User: How does an antibody grip a surface crowded with acidic side chains and exposed backbone, where every buried polar group needs a partner to replace water? The target is a heavy-metal-associated domain-containing protein from Sphingobacterium sp., and the binder is an Fv.

Target: MESKELQFKTNLNCAGCVSKVSADLNSVDGIREWHVDTTHADKILTVKSEGVSEEEIIEMIKKKGFRAFGL

Starting design: VH: EVQLVQSGAEVKKPGESLKISCKGSGYTFTKHFLGWVRQMPGKGLEWMGIIYPRKSDTRYSPSFQGQVTISADKSISTAYLQWSSLKASDTAMYYCARTNGQPMEMVFWGQGTLVTVSS VL: DIVMTQSPDSLAVSLGERATINCKSSQSLVAKFSGRNYLAWYQQKPGQPPKLLIYWASERASGVPDRFSGSGSGTDFTLTISSLQAEDVAVYYCQQRYDYPYTFGQGTKVEIK

The predicted pose of the binder on its target:
Amino acid sequence: MESKELQFKTNLNCAGCVSKVSADLNSVDGIREWHVDTTHADKILTVKSEGVSEEEIIEMIKKKGFRAFGL
Amino acid sequence: EVQLVQSGAEVKKPGESLKISCKGSGYTFTKHFLGWVRQMPGKGLEWMGIIYPRKSDTRYSPSFQGQVTISADKSISTAYLQWSSLKASDTAMYYCARTNGQPMEMVFWGQGTLVTVSS
Amino acid sequence: DIVMTQSPDSLAVSLGERATINCKSSQSLVAKFSGRNYLAWYQQKPGQPPKLLIYWASERASGVPDRFSGSGSGTDFTLTISSLQAEDVAVYYCQQRYDYPYTFGQGTKVEIK
Repeated sequence: MESKELQFKTNLNCAGCVSKVSADLNSVDGIREWHVDTTHADKILTVKSEGVSEEEIIEMIKKKGFRAFGL
Repeated sequence: EVQLVQSGAEVKKPGESLKISCKGSGYTFTKHFLGWVRQMPGKGLEWMGIIYPRKSDTRYSPSFQGQVTISADKSISTAYLQWSSLKASDTAMYYCARTNGQPMEMVFWGQGTLVTVSS
Repeated sequence: DIVMTQSPDSLAVSLGERATINCKSSQSLVAKFSGRNYLAWYQQKPGQPPKLLIYWASERASGVPDRFSGSGSGTDFTLTISSLQAEDVAVYYCQQRYDYPYTFGQGTKVEIK
């Protein structure tokens, strides 16, 4: 289990969008920290992960009606 | 209700092997990390390591790397702490504890397993 | 490893009086994006497993009485028991979860004077 910084392009366009995924991201063991730069054209989600895969994070975002693509 | 039930106390001799267990119930075992903490008699708490049962992925404190094995059997919702050859200095109370999302603090604790290693 | 140093090692406090425990980390525990401090406090009563009291330096865990409060940021943290009760006799530990290994302080024993 190694610490990784993962980045995703997303359609989390505003603070309201970010708040809709916030509870899910905060509930996951192994997501140490996350941040969405909504000022970036690609709405970059950065995740400090310990043992949580890109695929797991993408699935969480999809369940809330948004999209994420690994960088 | 989340519960962690540990195996019973052990009295062992130096050189013997040992595997102690921590059974989780009341939650989806594979969705949460589980850690082990040592407390030597009269001493403080020491973080030993953590396991993500879904992947059997582990991280050890450097002090415990190569000294113990942390594992899990997700089919019976059980985590393990194992020694191949016990030393007298392994005499301690051992706790398992489950994290609960971010901030990944140890919210749920087992009752402890006392391991006594003496000649 | 991040070293966690508590002070004092023990203290005796009269019932109803304030108990103050300090915890110092060898490096900052502040998260880059959230600004949260990855510092927790645990209580361990005699013969019992530890119990989480405080997380993110200042947030009380569920069911923890209001007399327990945490404060501080960066490297310096404080646990305060505003009005000590008999059931608060325990050893208190800080723990950092900023970086592996997630080290504990050495503990502070709180007794009734």

Advisor: Every structure and binding outcome here is a prediction from a modelled interface, not a measurement. Numbering is sequential along each chain, and binder residues carry VH or VL.

Initially, VH loops surround target Asp29, cover Met1 and form salt bridges with Glu56. VL meets target Arg32, Glu33 and Glu50.

User: With that as the working design, how is binding affected by VL p.Lys32Phe and p.Tyr38Arg?

Advisor: Very negatively, the prediction says. Both original CDR-L1 residues form hydrogen bonds along the target's Arg32–Glu33 strand. The variant cannot be placed reliably, so its contacts are unknown and neither swap can be singled out.

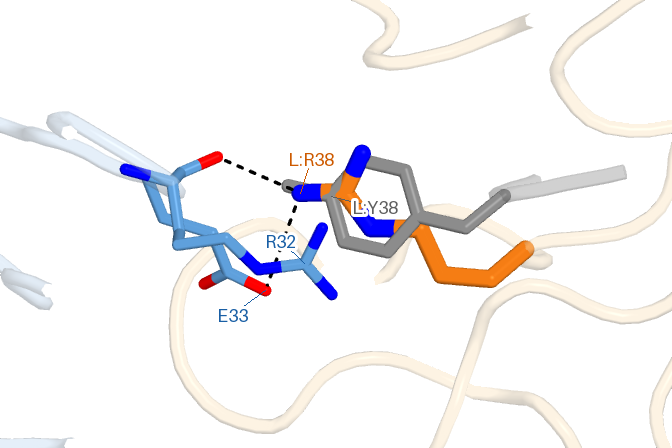
VL p.Tyr38Arg near target Arg32 and Glu33, with the old side chain gray, the new one orange and target residues blue. Here and below, any dashes link polar atoms that lie close in one sampled model; some don't hold up in repeat predictions, and the text doesn't count them.

User: Assume VL p.Asp99Glu is introduced. Is binding predicted to drop?

Advisor: No, it is predicted to stay level. This CDR-L3 aspartate only grazes target Arg32, and the longer glutamate finds no lasting partner. The swap is not kept.

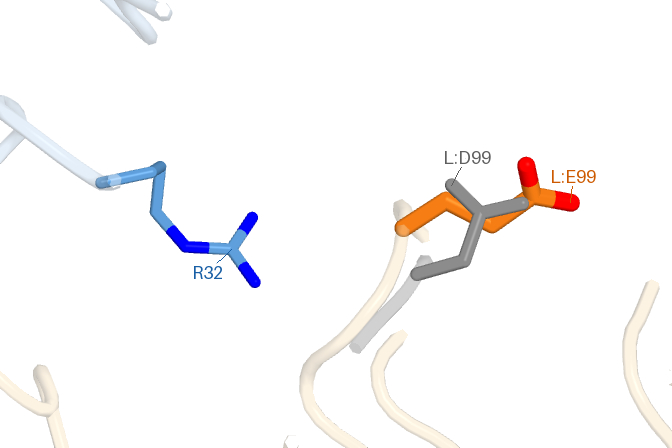
VL p.Asp99Glu beside target Arg32.

User: Classify VH p.Gly101Ser as affinity-enhancing, affinity-reducing or neutral.

Advisor: Affinity-reducing, as modelled. In CDR-H3, serine keeps glycine's backbone hydrogen bond to target Asp29 and adds bonds along Asn26–Asp29. However, CDR-H2 loses bonds to target Met1, Gly51 and Glu56, suggesting that making room for a side chain shifts the binder.

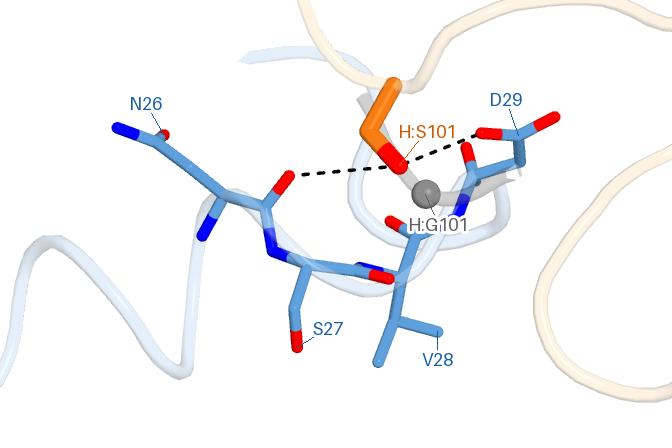
VH p.Gly101Ser beside target Asn26 through Asp29.

User: Does VH p.Tyr52Arg with VL p.Tyr38Arg, p.Asp99Gly and p.Tyr100Arg weaken or strengthen the grip?

Advisor: It weakens the predicted grip. VH Arg52 and VL Arg100 turn hydrogen bonds with target Glu56 and Glu50 into salt bridges. But VL Arg38 approaches the like charge of target Arg32, and CDR-H2 loses bonds to the target backbone, which may outweigh those gains.

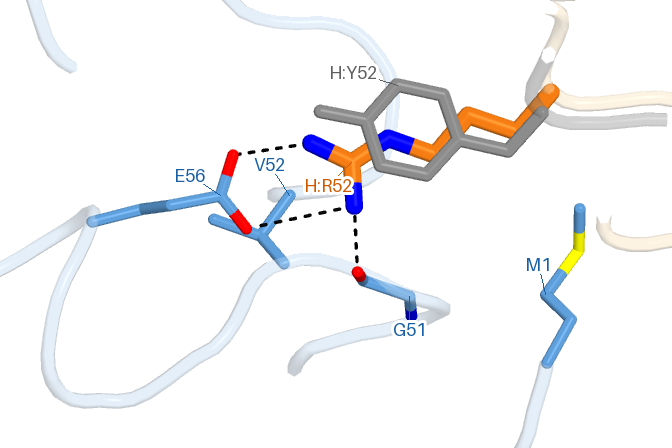
VH p.Tyr52Arg among target Gly51, Val52 and Glu56.

User: How is binding affected by VH p.Asp57Asn and p.Met104Arg with VL p.Lys32Ser and p.Arg36Lys?

Advisor: Negatively, in the prediction. VH Arg104 reaches target Glu50, whereas methionine rests against Asp29 and Gly30. Meanwhile VH Asn57 loses the bond to target Met1, and VL Ser32 bonds to Lys48 instead of Glu33. No single cause is isolated.

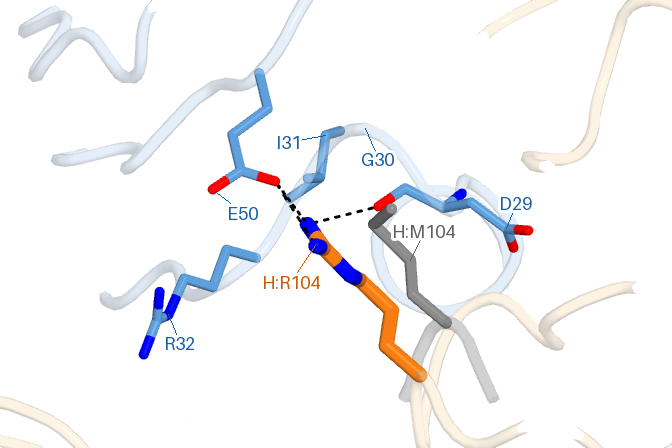
VH p.Met104Arg near target Asp29, Arg32 and Glu50.

User: Assume VH p.Ile50Met and p.Thr99His come with VL p.Phe33Pro and p.Tyr100Asn. Does predicted binding drop?

Advisor: Yes, it is predicted to drop sharply, with no dependable bound arrangement. The original residues touch target Met1, Asp29, Glu33 and Glu50, respectively. Proline removes both an aromatic ring and a backbone NH, one plausible contributor.

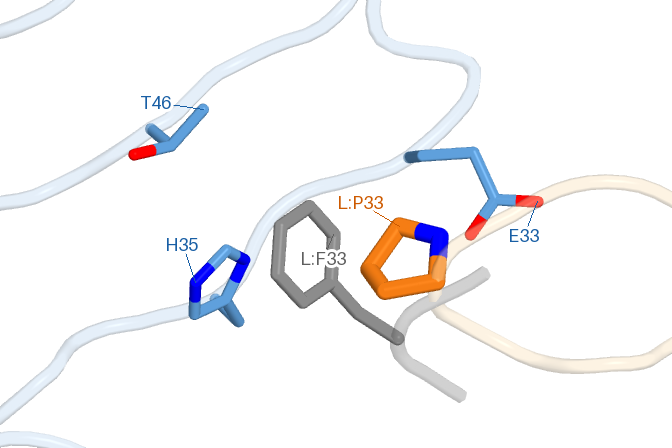
VL p.Phe33Pro beside target Glu33, His35 and Thr46.

User: How would you classify VH p.His32Tyr?

Advisor: As predicted to reduce affinity. Both rings lie against target Asp29 from CDR-H1, but only histidine hydrogen-bonds to it. Tyrosine's more distant hydroxyl probably misses the carboxylate.

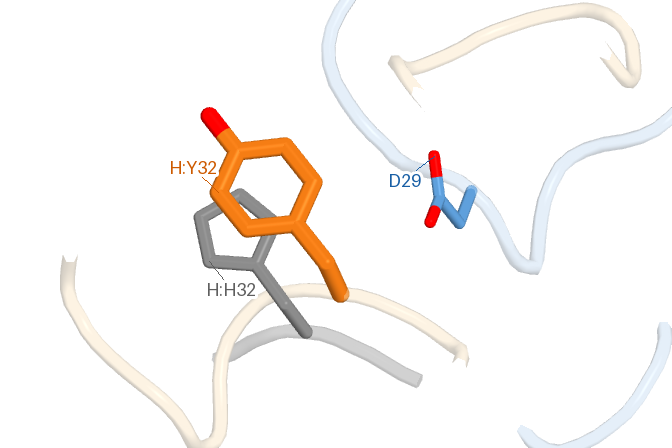
VH p.His32Tyr beside target Asp29.

User: Does VH p.Lys55Arg with VL p.Ser34Gly, p.Tyr38Ser and p.Tyr100Arg loosen or tighten the grip?

Advisor: It loosens the computed grip greatly. The swaps alter residues bonded to target Gly51, Glu56, Arg32 and Glu50, but the resulting complex is too uncertain to show which bonds survive.

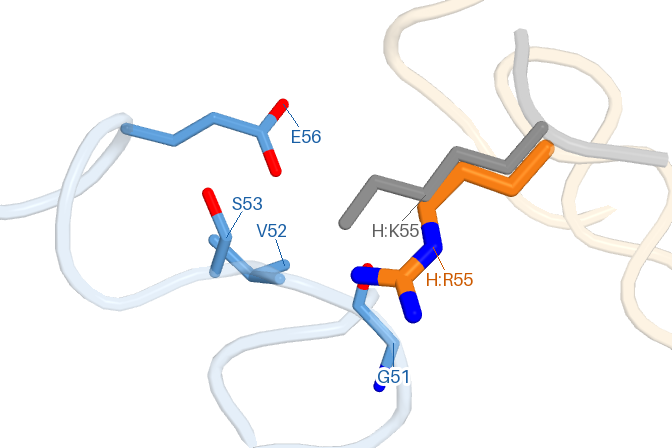
VH p.Lys55Arg near target Gly51 and Glu56.

User: How do VH p.Asp57Leu and p.Thr99Ser affect binding?

Advisor: They don't, really, by prediction. Leucine still lies against target Met1, while the two positions give up hydrogen bonds to Met1 and Asp29. Those bonds seem dispensable here, and the working design stays unchanged.

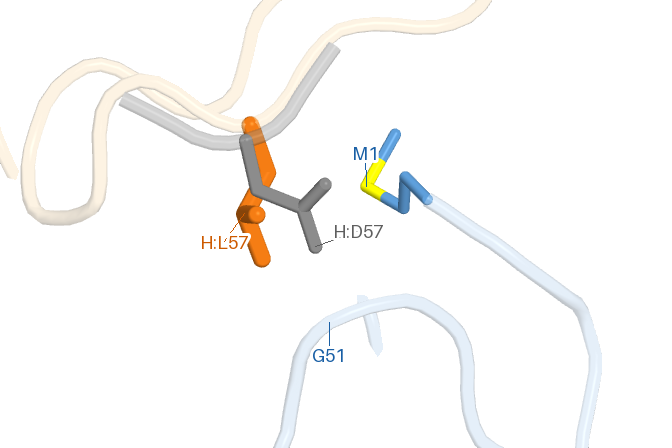
VH p.Asp57Leu near target Met1 and Gly51.

User: Suppose VH p.Asp57Val and p.Gln102Lys are introduced. Does binding fall?

Advisor: Yes, it is expected to fall. Valine touches target Met1 without aspartate's hydrogen bond. Lysine keeps glutamine's contacts with target Asn26 but loses those with Arg32. Either swap could contribute.

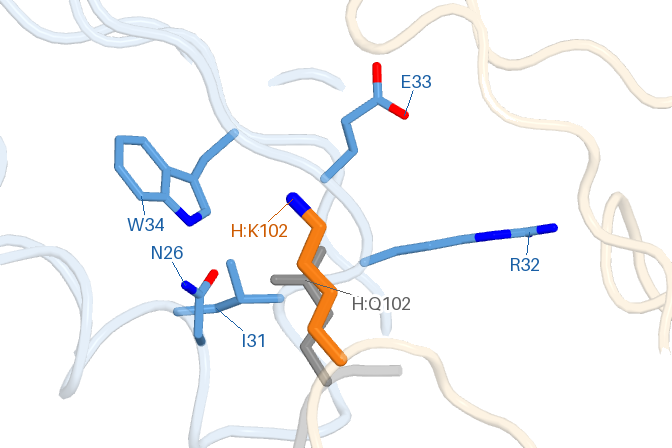
VH p.Gln102Lys near target Asn26 and Arg32.

User: Classify VH p.Thr58Ala and p.Gly101Ser combined with VL p.Tyr98Phe and p.Tyr100Leu.

Advisor: Affinity-reducing, by prediction. VH Ser101 again adds local hydrogen bonds, but the other three positions lose theirs to target Met1, Arg32 and Glu50. The scattered losses apparently outweigh the local gain.

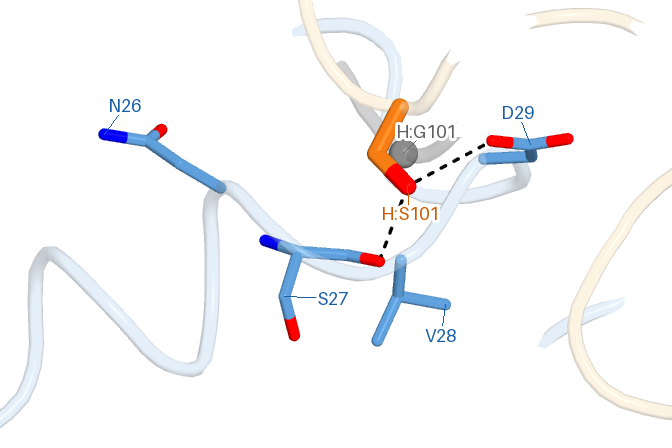
VH p.Gly101Ser with target Ser27 and Asp29.

User: Do VH p.Gly101Tyr and VL p.Ser34Lys weaken or strengthen the hold?

Advisor: They weaken the predicted hold severely, and no trustworthy placement emerges. VL Ser34 only skims target Glu33, whereas VH Gly101 bonds directly to Asp29. Crowding by tyrosine is plausible, though this round cannot separate the swaps.

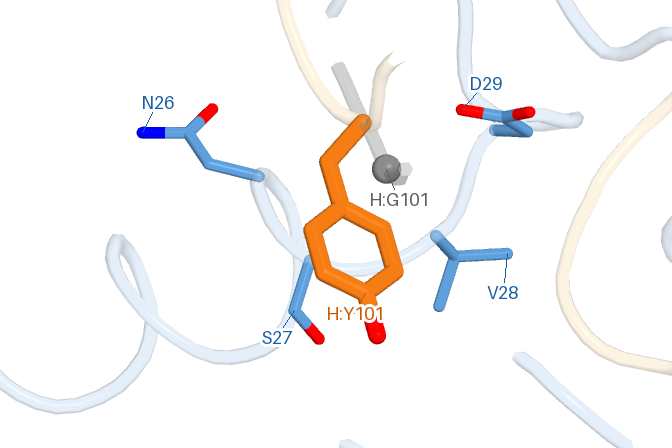
VH p.Gly101Tyr beside target Asn26 through Asp29.

User: How is binding affected by VH p.Phe33Tyr and p.Thr99Gly with VL p.Phe33Trp and p.Tyr100Phe?

Advisor: Positively, in the prediction, and all four enter the working design. VH Tyr33 keeps the ring's contacts with target Met1, Asp29 and Gly30 and adds a hydrogen bond to the Glu50 backbone. VL Trp33 covers target Glu33, His35 and Thr46 with a larger ring. These may offset the bonds to Asp29 and Glu50 that the other two swaps remove.

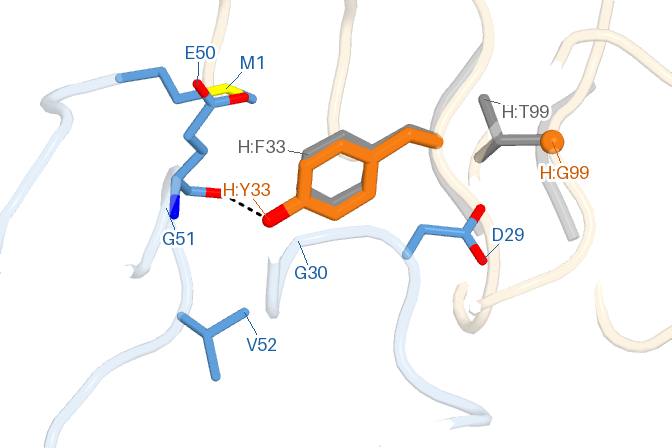
VH p.Phe33Tyr and p.Thr99Gly near target Met1, Asp29 and Glu50.

User: Assume VH p.Tyr33His and p.Arg59Gln are added with VL p.Tyr38Phe and p.Tyr102Trp. Is a drop predicted?

Advisor: Yes, a large one. VH His33 preserves the bond to the target's Glu50 backbone, but VH Gln59 loses one to Ser3. The VL swaps remove hydroxyls bonded to target Arg32 and Glu50, possibly leaving polar groups unpaired.

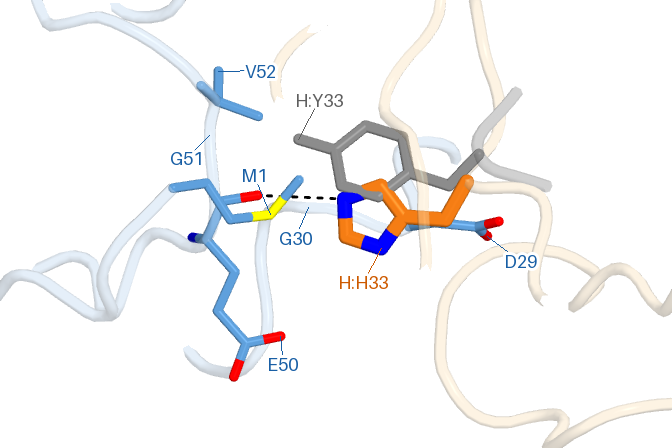
VH p.Tyr33His near target Met1, Asp29 and Glu50.

User: Is VH p.Met104Asn enhancing, reducing or neutral?

Advisor: Neutral for predicted affinity, and not carried forward. Methionine's packing against target Arg32 gives way to contact with Asp29 and a hydrogen bond to its backbone, apparently an even trade.

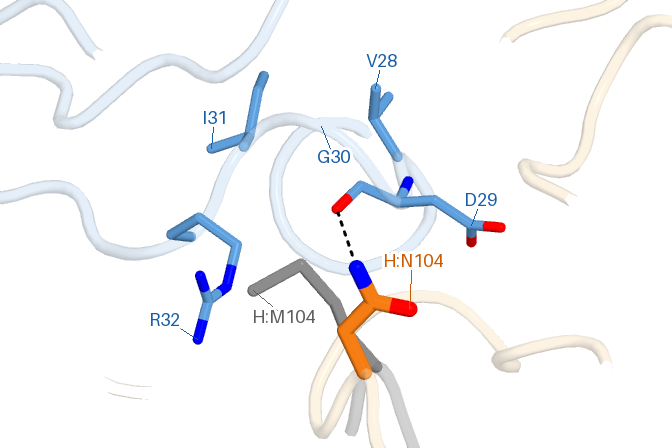
VH p.Met104Asn near target Asp29 and Arg32.

User: Do VH p.Ile50Val, p.Tyr52Leu, p.Arg54Lys and p.Lys55Tyr weaken or strengthen the grip?

Advisor: They weaken the modelled grip greatly. VH Val50 still touches target Met1, and VH Lys54 retains a salt bridge to Glu56. VH Leu52 loses its bond to Glu56, while VH Tyr55 replaces the second bridge with a hydrogen bond and releases Gly51. Reduced charge pairing may contribute.

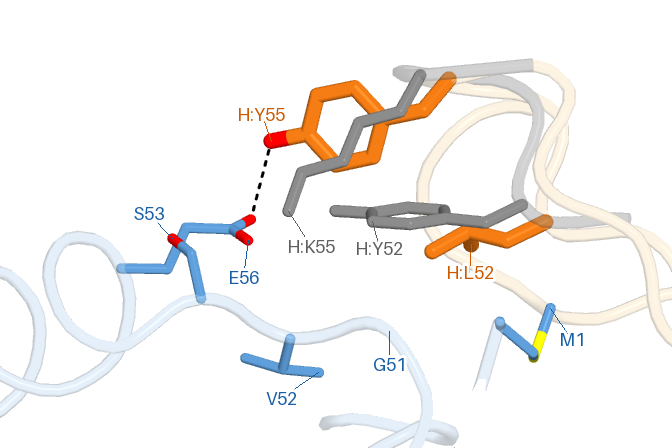
VH p.Lys55Tyr and p.Tyr52Leu near target Gly51 and Glu56.

User: How is binding affected by VL p.Ala31Gly and p.Tyr102Arg?

Advisor: Positively, as computed, and both join the working design. VL Arg102 exchanges tyrosine's hydrogen bonds to target Arg32 and Glu50 for a Glu50 salt bridge, and VL Trp33 gains contact with Glu5. Charge pairing is a likely reason, although VL Gly31, as peripheral as the alanine, could help by reshaping its loop.

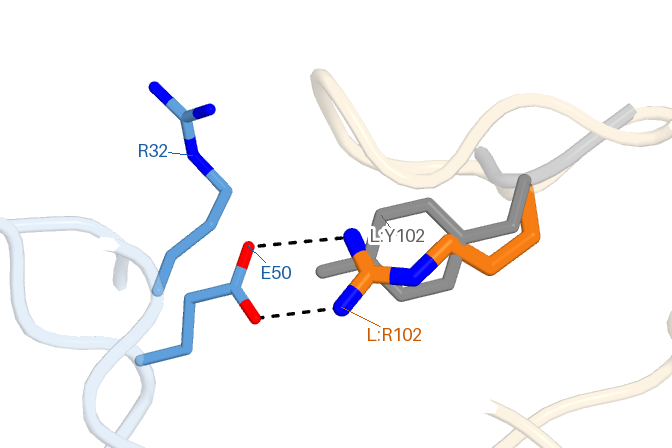
VL p.Tyr102Arg beside target Arg32 and Glu50.

User: Assume VH p.Tyr52Asp is introduced. Is binding predicted to drop?

Advisor: No, it is predicted to rise, and the swap is kept. Tyrosine's hydrogen bond to target Glu56 disappears, and aspartate merely brushes Met1. The contacts do not explain this gain.

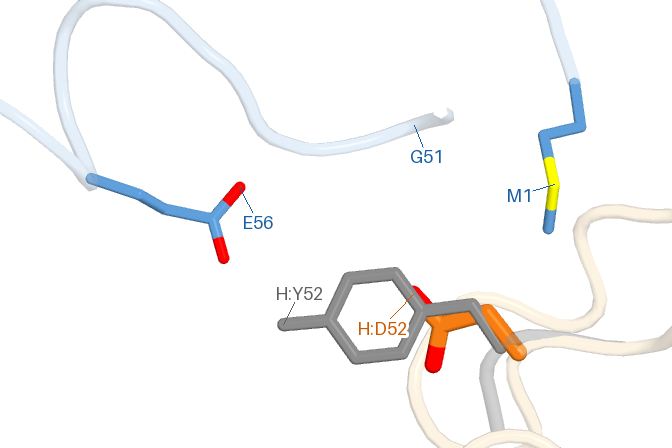
VH p.Tyr52Asp near target Met1, Gly51 and Glu56.

User: Which design comes out best overall?

Advisor: The current working design, with a confidently modelled interface and far better predicted binding than the start. It carries VH p.Phe33Tyr, p.Tyr52Asp and p.Thr99Gly, plus VL p.Ala31Gly, p.Phe33Trp, p.Tyr100Phe and p.Tyr102Arg.

Final design: VH: EVQLVQSGAEVKKPGESLKISCKGSGYTFTKHYLGWVRQMPGKGLEWMGIIDPRKSDTRYSPSFQGQVTISADKSISTAYLQWSSLKASDTAMYYCARGNGQPMEMVFWGQGTLVTVSS VL: DIVMTQSPDSLAVSLGERATINCKSSQSLVGKWSGRNYLAWYQQKPGQPPKLLIYWASERASGVPDRFSGSGSGTDFTLTISSLQAEDVAVYYCQQRYDFPRTFGQGTKVEIK

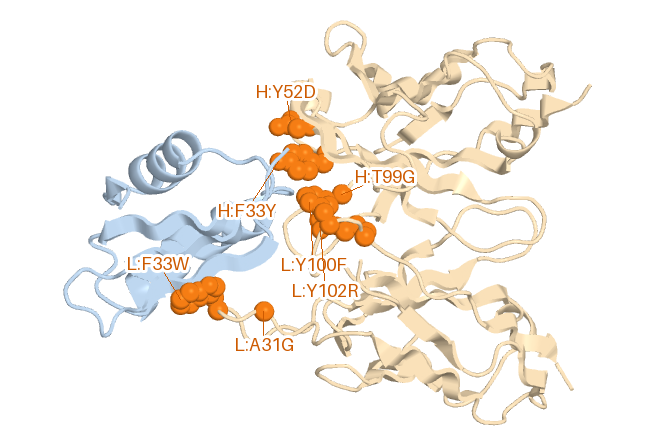
The whole final complex, with the target pale blue, the binder pale orange and side chains that differ from the start as orange spheres.

User: What does this target want from a binder?

Advisor: The predictions favor positive charges placed at particular carboxylates: VH Arg54 and Lys55 at target Glu56, and VL Arg102 at Glu50. They favor rings that both pack and hydrogen-bond: VH His32 and Tyr33 around target Asp29, VL Trp33 across Glu5, Glu33, His35 and Thr46, and VL Tyr38 at Arg32. In CDR-H3, they favor VH Gly101 against target Asp29 and VH Gln102 spanning Asn26 and Arg32. Several of these preferences rest on grouped swaps, so individual credit is uncertain.

They argue against serine or tyrosine at VH 101, tyrosine at VH 32, and combinations that replace VL Tyr38 or VH Lys55. A new hydrogen bond or salt bridge does not ensure better predicted binding, especially when contacts elsewhere are lost.